# Fitting a helical minibinder to a VOC family protein

This site poses a problem of mixed chemistry. Aromatic rings and flexible methionines offer a greasy surface, but glutamates and a lysine lie close by. A binder must cover the nonpolar part without stranding charges away from water.

The target is a bacterial VOC family protein: MTKPIPEGYHTLTTYLAVDDAEGAIDYYTRAFGAKELGRMPAPGGKIGHAELQIGDSHLMLADTFPGQSTRPPKELGGTSASLFLYVEDVDAVVQQAIDAGATVTMEVADQFWGDRFGTVTDPFGHVWSVATHIEDVPEEEMAERAKKAMAGMASS

The starting binder has 70 residues, forming two helices and a tail: SILRRMLRMIRQYLKRLFIIIMQEKDPELRRRFKEAFEAAIRLQEEVVEARRRLAAANGGGDADADADDQ

Predicted starting complex, target first:
Amino acid sequence: MTKPIPEGYHTLTTYLAVDDAEGAIDYYTRAFGAKELGRMPAPGGKIGHAELQIGDSHLMLADTFPGQSTRPPKELGGTSASLFLYVEDVDAVVQQAIDAGATVTMEVADQFWGDRFGTVTDPFGHVWSVATHIEDVPEEEMAERAKKAMAGMASS
Amino acid sequence: SILRRMLRMIRQYLKRLFIIIMQEKDPELRRRFKEAFEAAIRLQEEVVEARRRLAAANGGGDADADADDQ
């Protein structure tokens, strides 16, 4: 019996274009504890396809070729999407990402919605939001907490 | 329920707006995003109140209490 969704995959899986897929595999291993599931070589010493596992999710990536519609962020001067990671310890993961070469774009802090949250941009130009869920904020408290957070931002 | 879905969507919108405001350097754009954030807070308050009134009208209990919430 053929499974329409292969074992280990979810309905949606991300495929990243990067300008250095071999370096990206090394980076994601060191930053996010990615486990390499496999890679396929391509001409010119490129990686034509690679698959990693981060936590319960798969991540696909590859080098790109001229004329492809999916292109690395550095070629585009930005990105149209970001990645969101829920992790057990956002402080440790963000520090590992920094040590591996990421730039902090938003410092890790406790946020009014109940996540300890920060953002980094990886060396390949992809943006990662990283969070640990630390509190289930009741809906009746949300407005007051949001108001306090905005007021605190103005005084900083 | 529809009110619960609205609260989830407003929550995500508040998170997104806050992150945008924290990263926006242009004072005029920051001001406009802050206005949107304040409007979203007011909407959140209205939906919370509507949900509370619905629960009271149904005698409490299972009107909005389903497995999706907890």
């Amino acid at each position: 019996m053929t499974k329409p969704i292969p074992e280990g995959y979810h309905t949606l899986t991300t495929y990243l274009a990067v300008d250095d897929a071999e370096g990206a595999i090394d980076y994601y291993t060191r930053a996010f504890g990615a486990k390499e599931l496999g890679r396929m070589p391509a001409p010119g010493g490129k990686i034509g396809h690679a698959e990693l596992q981060i936590g319960d999710s798969h991540l696909m990536l590859a080098d790109t070729f001229p004329g492809q519609s999916t292109r690395p962020p550095k070629e585009l001067g930005g990105t149209s999407a970001s990645l969101f990671l829920y992790v057990e310890d956002v402080d440790a993961v963000v520090q590992q990402a920094i040590d591996a070469g990421a730039t902090v774009t938003m410092e890790v802090a406790d946020q009014f919605w109940g996540d300890r949250f920060g953002t980094v941009t990886d060396p390949f130009g992809h943006v990662w939001s990283v969070a640990t869920h630390i509190e289930d904020v009741p809906e009746e408290e949300m407005a007051e907490r949001a108001k306090k957070a905005m007021a605190g931002m103005a005084s900083s | 329920s529809i009110l619960r879905r609205m609260l989830r969507m407003i929550r995500q919108y508040l998170k997104r707006l806050f992150i945008i405001i924290m990263q926006e350097k242009d004072p005029e754009l920051r001001r406009r995003f802050k206005e949107a954030f304040e409007a979203a807070i007011r909407l959140q308050e209205e939906v919370v109140e509507a949900r509370r009134r619905l629960a009271a009208a149904n005698g409490g209990g299972d009107a909005d209490a389903d497995a999706d919430d907890q």

All structures and binding effects here are a prediction model's best guesses, not measurements. Changes name binder residues, and the partners they touch belong to the target.

## Helix 1 and the methionine patch

The first candidate, M22Y, replaces a methionine lying against the target's M106 and M153. In a word, the prediction is better, and this becomes the working design. Y22 keeps both partners, while the binder's F18 now also reaches M106. A broad, rigid ring probably gives the methionines a better surface to settle on.

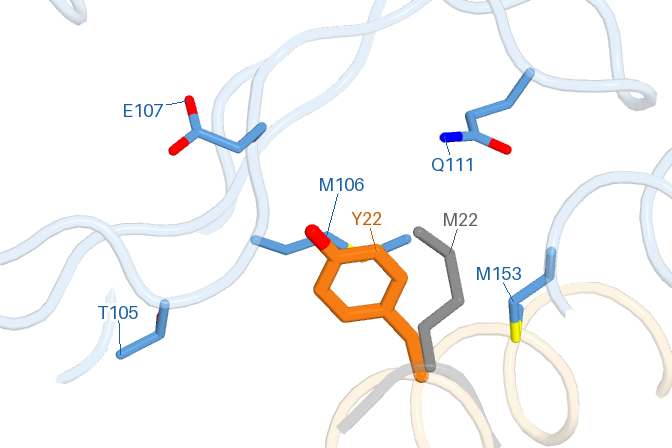
M22Y near target T105, M106, E107, Q111 and M153, with the old side chain gray, the new one orange and target residues blue. Each close-up shows one of several predicted models, with close polar atoms joined by dashes; the description keeps to bonds found in a majority of the models.

Y22M/P27R/Q44H/G61V removes that ring and a glutamine that hydrogen-bonds to the E139 backbone; P27 and G61 have no steady partners. The predicted outcome is a large loss of affinity. H44 bonds to E139 and meets M142, but the binder's F18 loses M106 and its V48 loses E139. Undoing the tyrosine likely contributes, though the other changes may too.

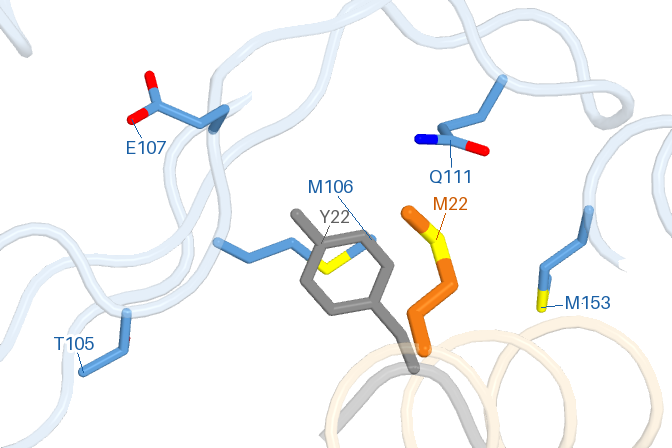
Y22M near target T105, M106, E107, Q111 and M153.

F18Y/I19T/I41V/R51V alters a central ring touching F112, W113 and several methionines, along with I19 (on M106, W113 and F117), I41 (on A143, A146 and K147) and R51, which grazes E139. This variant is expected to bind about the same, so the working design stands. Y18 keeps every partner except Q111, T19 retains only M106, V41 loses A146, and V51 makes no steady contact. These losses are either cheap or offset within the set.

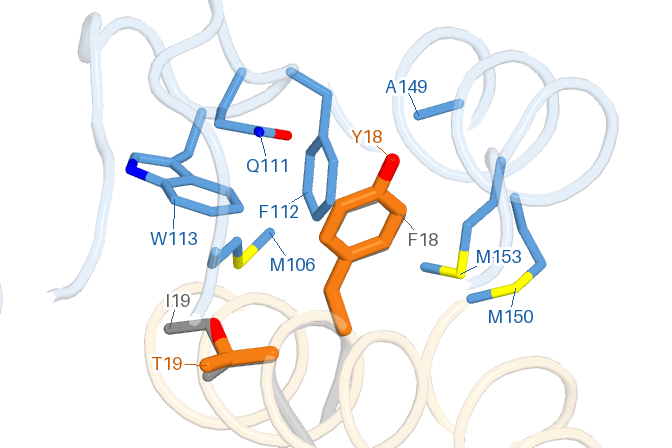
F18Y and I19T near target M106, Q111, F112, W113, A149, M150 and M153.

## Helix 2 and the tail beyond it

Q44W replaces the glutamine bonded to the E139 backbone. The one-word prediction is better, and W44 joins the working design. It preserves the hydrogen bond and also rests against E139 and M142, although the binder's I19 loses W113 and its V48 loses E140. Tryptophan plausibly suits this spot because it pairs a hydrogen-bond donor with a wide nonpolar face.

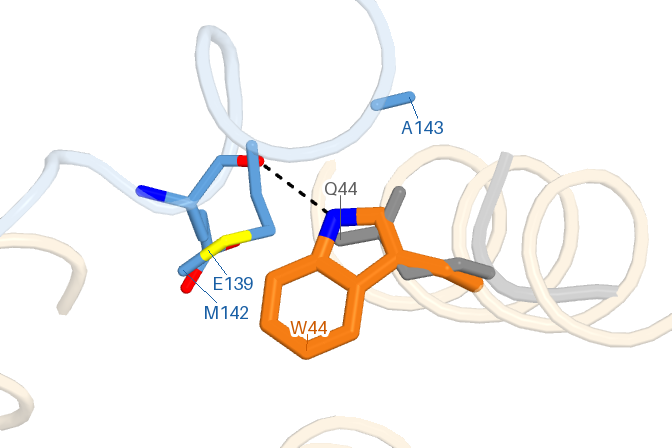
Q44W near target E139, M142 and A143.

A67D changes a tail residue with no steady partner. The model predicts essentially unchanged affinity, and the change is not kept. D67 also stays clear of the target. The binder's F18 loses Q111, apparently at little cost.

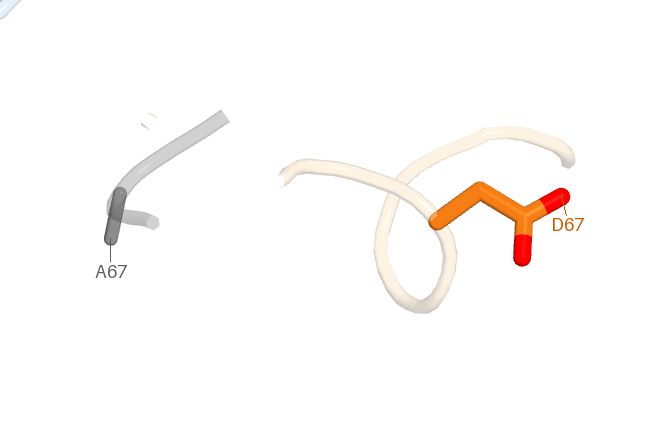
A67D, with the old binder laid onto the new pose and no target residue close enough to draw.

## The nonpolar faces of both helices

R11I/K15D/I19T/Y22F runs along helix 1, where R11 touches M142, K15 touches W113, I19 touches M106 and F117, and Y22 touches M106 and M153. This variant is predicted to bind far worse. The model cannot place it with confidence, so there are no new contacts to interpret. An aspartate near the target's D115 could be unfavorable, but that is conjecture.

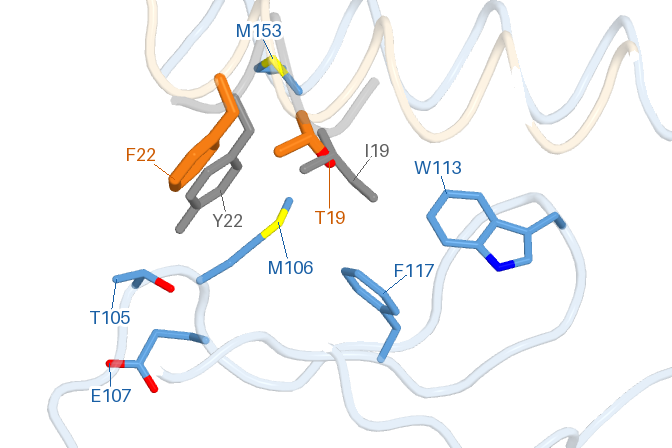
Y22F and I19T near target T105, M106, E107, W113, F117 and M153.

L14F/I21L/I41M/A63V reshapes L14 (on F112), I21 (on M150 and M153), I41 (on A143, A146 and K147) and an unengaged tail alanine. In brief, the prediction is far worse. F14 adds M142 and A146, and the binder's K15 gains a hydrogen bond to Y86 and a salt bridge with D115. Yet L21 and F18 lose M150, M41 loses A143, I19 loses M106, and Y22 loses M153. The new shapes may shift the binder off the methionines, a cost that the added contacts fail to repay.

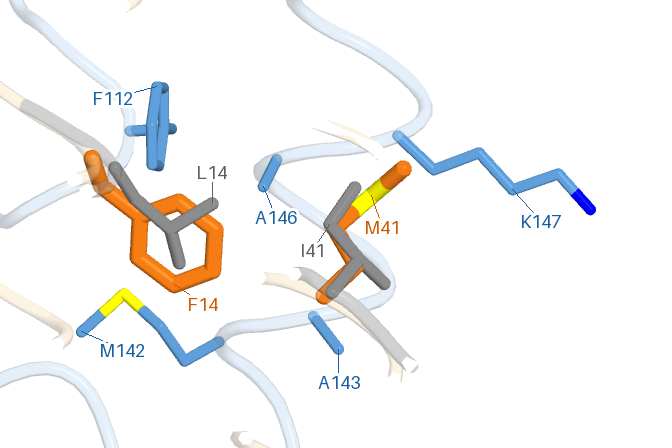
I41M and L14F near target F112, M142, A143, A146 and K147.

Y22E/R32K/W44Q/A67D replaces the ring on M106 and M153, the ring on E139 and M142, and two residues without steady partners. The computed result is a large drop in affinity. E22 still touches both methionines, while Q44 keeps the backbone bond but gives up the packing. A carboxylate against a greasy patch and the loss of tryptophan are both plausible causes.

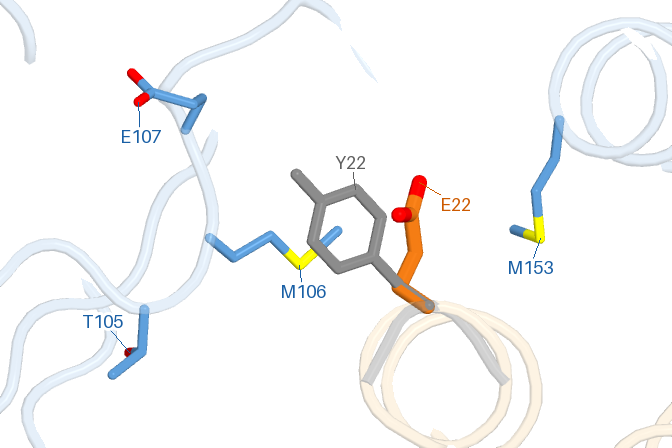
Y22E near target T105, M106, E107 and M153.

Y22K changes only the tyrosine on M106 and M153. This variant is expected to bind worse. K22 touches the same methionines, so the list of its partners cannot explain the loss. As with methionine and glutamate here, a flexible chain is probably a poor substitute for a ring, and the charge may add a penalty.

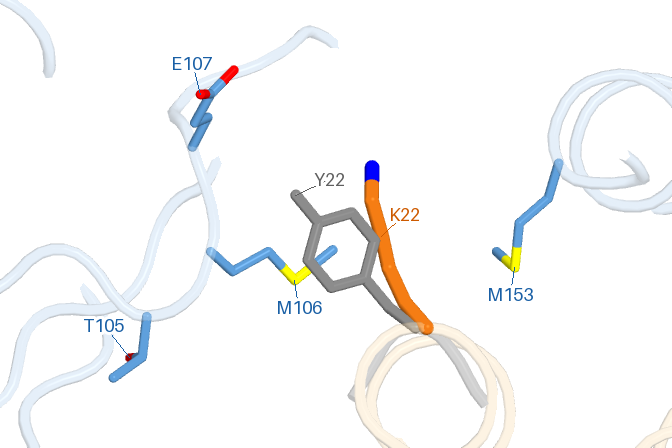
Y22K near target T105, M106, E107 and M153.

R11Y/L14A/I21L/A63L alters R11 (on M142), L14 (on F112), I21 (on M150 and M153) and the free tail. In a word, the prediction is worse. Y11 keeps M142, leans on W113 and bonds to its backbone, and Y22 gains a bond to the E107 backbone. However, A14 only brushes F112, and L21 loses M153. Thinner nonpolar coverage may outweigh the new hydrogen bonds.

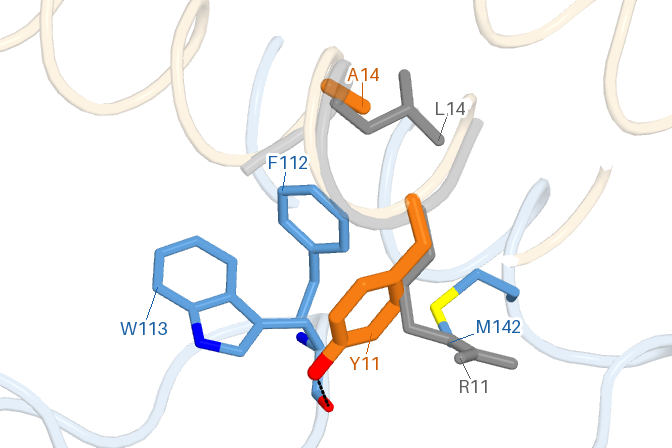
R11Y and L14A near target F112, W113 and M142.

## The tail and the rim of the site

A63P replaces a tail alanine that has no steady contact. The predicted outcome is no real change in affinity, so alanine stays. P63 likewise finds no partner, and the binder's F18 again loses Q111 without evident harm.

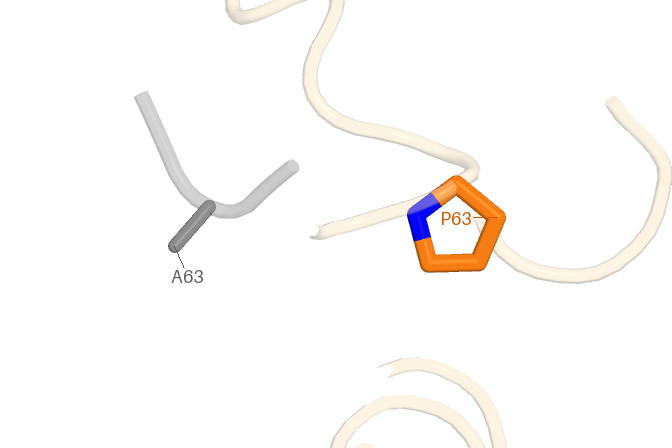
A63P, with the old binder laid onto the new pose and no target residue close enough to draw.

A65P changes another unengaged tail alanine. This variant is modelled to bind about the same and is not kept. P65 stays off the target, so restricting the backbone here probably matters little.

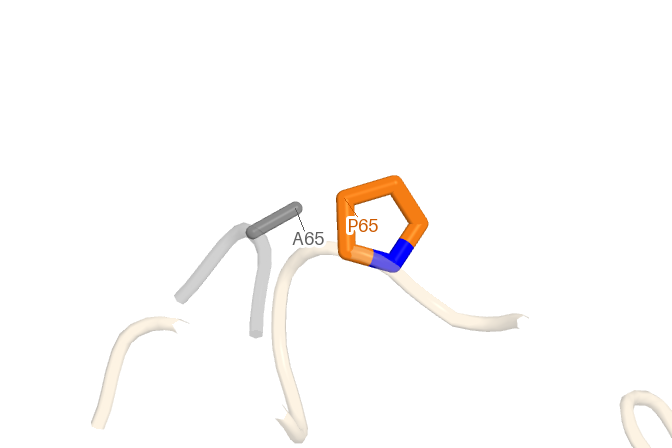
A65P, with no target residue close enough to draw.

L7F enlarges a helix 1 residue resting on E139. In a word, the prediction is neutral, and leucine stays. F7 has the same partner, and the binder's R51 gains a salt bridge with E140. Water may compete well for such contacts at the rim.

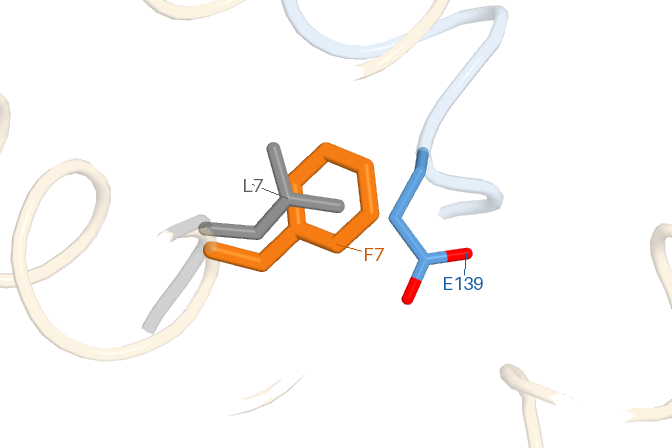
L7F near target E139.

I19V/R53E/A55I/G61V trims the isoleucine on M106 and F117 and alters three positions without steady partners. The predicted outcome is a gain of affinity, and all four changes enter the working design. V19 keeps both partners, while the other three remain off the target. The contacts do not explain the gain, and no single change can be credited.

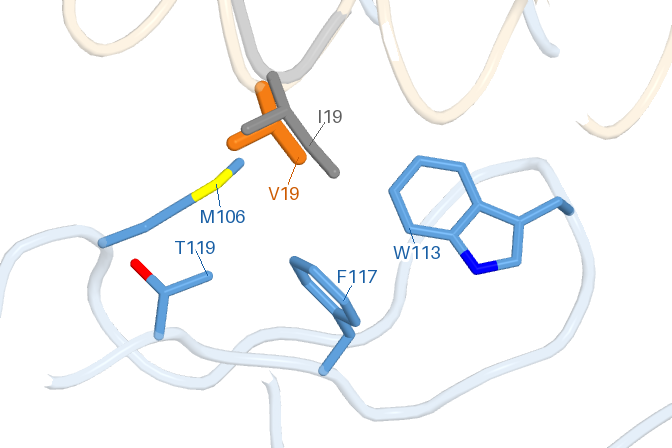
I19V near target M106, W113, F117 and T119.

R11Y/K34N/W44M/Q70R changes R11 (on M142), K34 (on M150), W44 (on E139 and M142) and the unengaged terminal residue. This variant is expected to bind far worse. Y11 keeps M142, adds F112 and W113, and bonds to the F112 backbone, but N34 hardly reaches M150 and the binder's I21 loses M153. M44 lies on M142 and A143 and cannot donate the hydrogen bond to E139. Losing tryptophan is a likely contributor, though it is not isolated here.

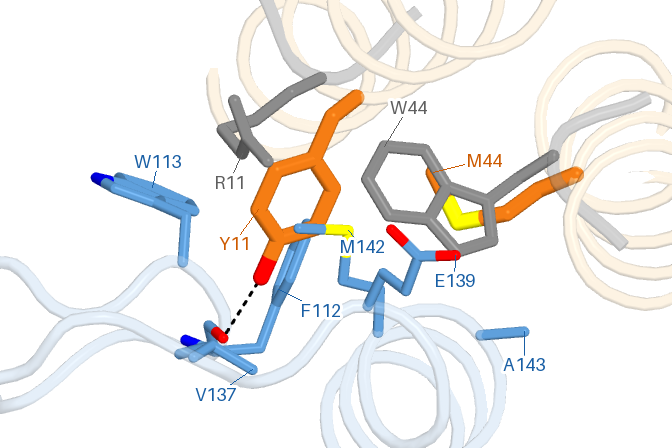
R11Y and W44M near target F112, W113, V137, E139, M142 and A143.

R4K swaps a helix 1 arginine that has no steady partner. The prediction, in a word, is neutral, and arginine stays. K4 forms a salt bridge with E139, probably too exposed to add much.

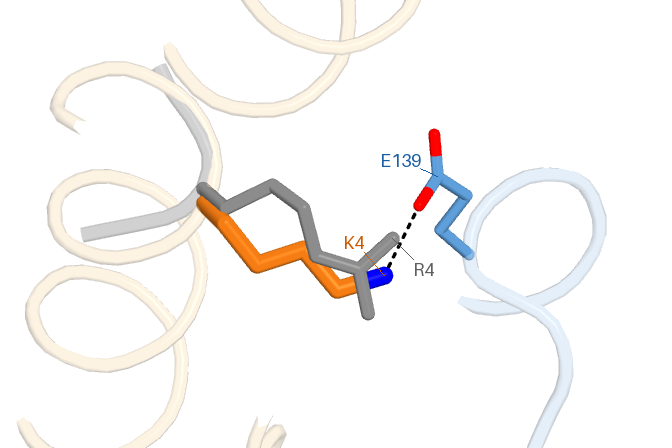
R4K near target E139.

## What the target asks of a binder

The best design overall carries I19V/M22Y/Q44W/R53E/A55I/G61V. Its interface is confidently modelled, and it is predicted to bind far better than the start.

Its sequence is: SILRRMLRMIRQYLKRLFVIIYQEKDPELRRRFKEAFEAAIRLWEEVVEARRELIAANGGVDADADADDQ

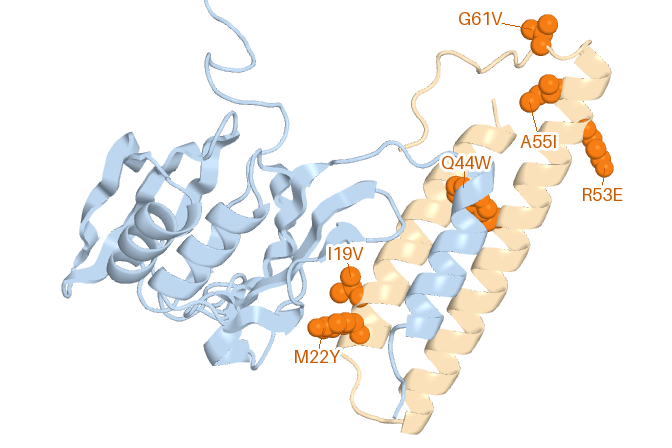
The final complex, with the target pale blue, the binder pale orange and side chains that differ from the start as orange spheres.

The predictions favor rings at two binder positions, each supported by a single change: tyrosine at 22 against M106 and M153, and tryptophan at 44, which covers M142 while bonding to the E139 backbone.

Between them, the binder's F18 and F37 cover the target's F112 and M150, supported by L14 and I21. Modest branched side chains appear sufficient at 19, over M106 and F117, and at 41, against the target's helix. Around this core, the binder's Q23 bonds to T119, its E45 pairs with K147, and its R51 pairs with E139.

The predictions argue against a charged or flexible side chain at 22. They also discourage replacing W44 or R11, or reshaping positions 14 and 21, although that evidence comes from combined changes. Extra salt bridges at the rim and single changes in the tail bring no clear predicted benefit, so close nonpolar coverage deserves priority.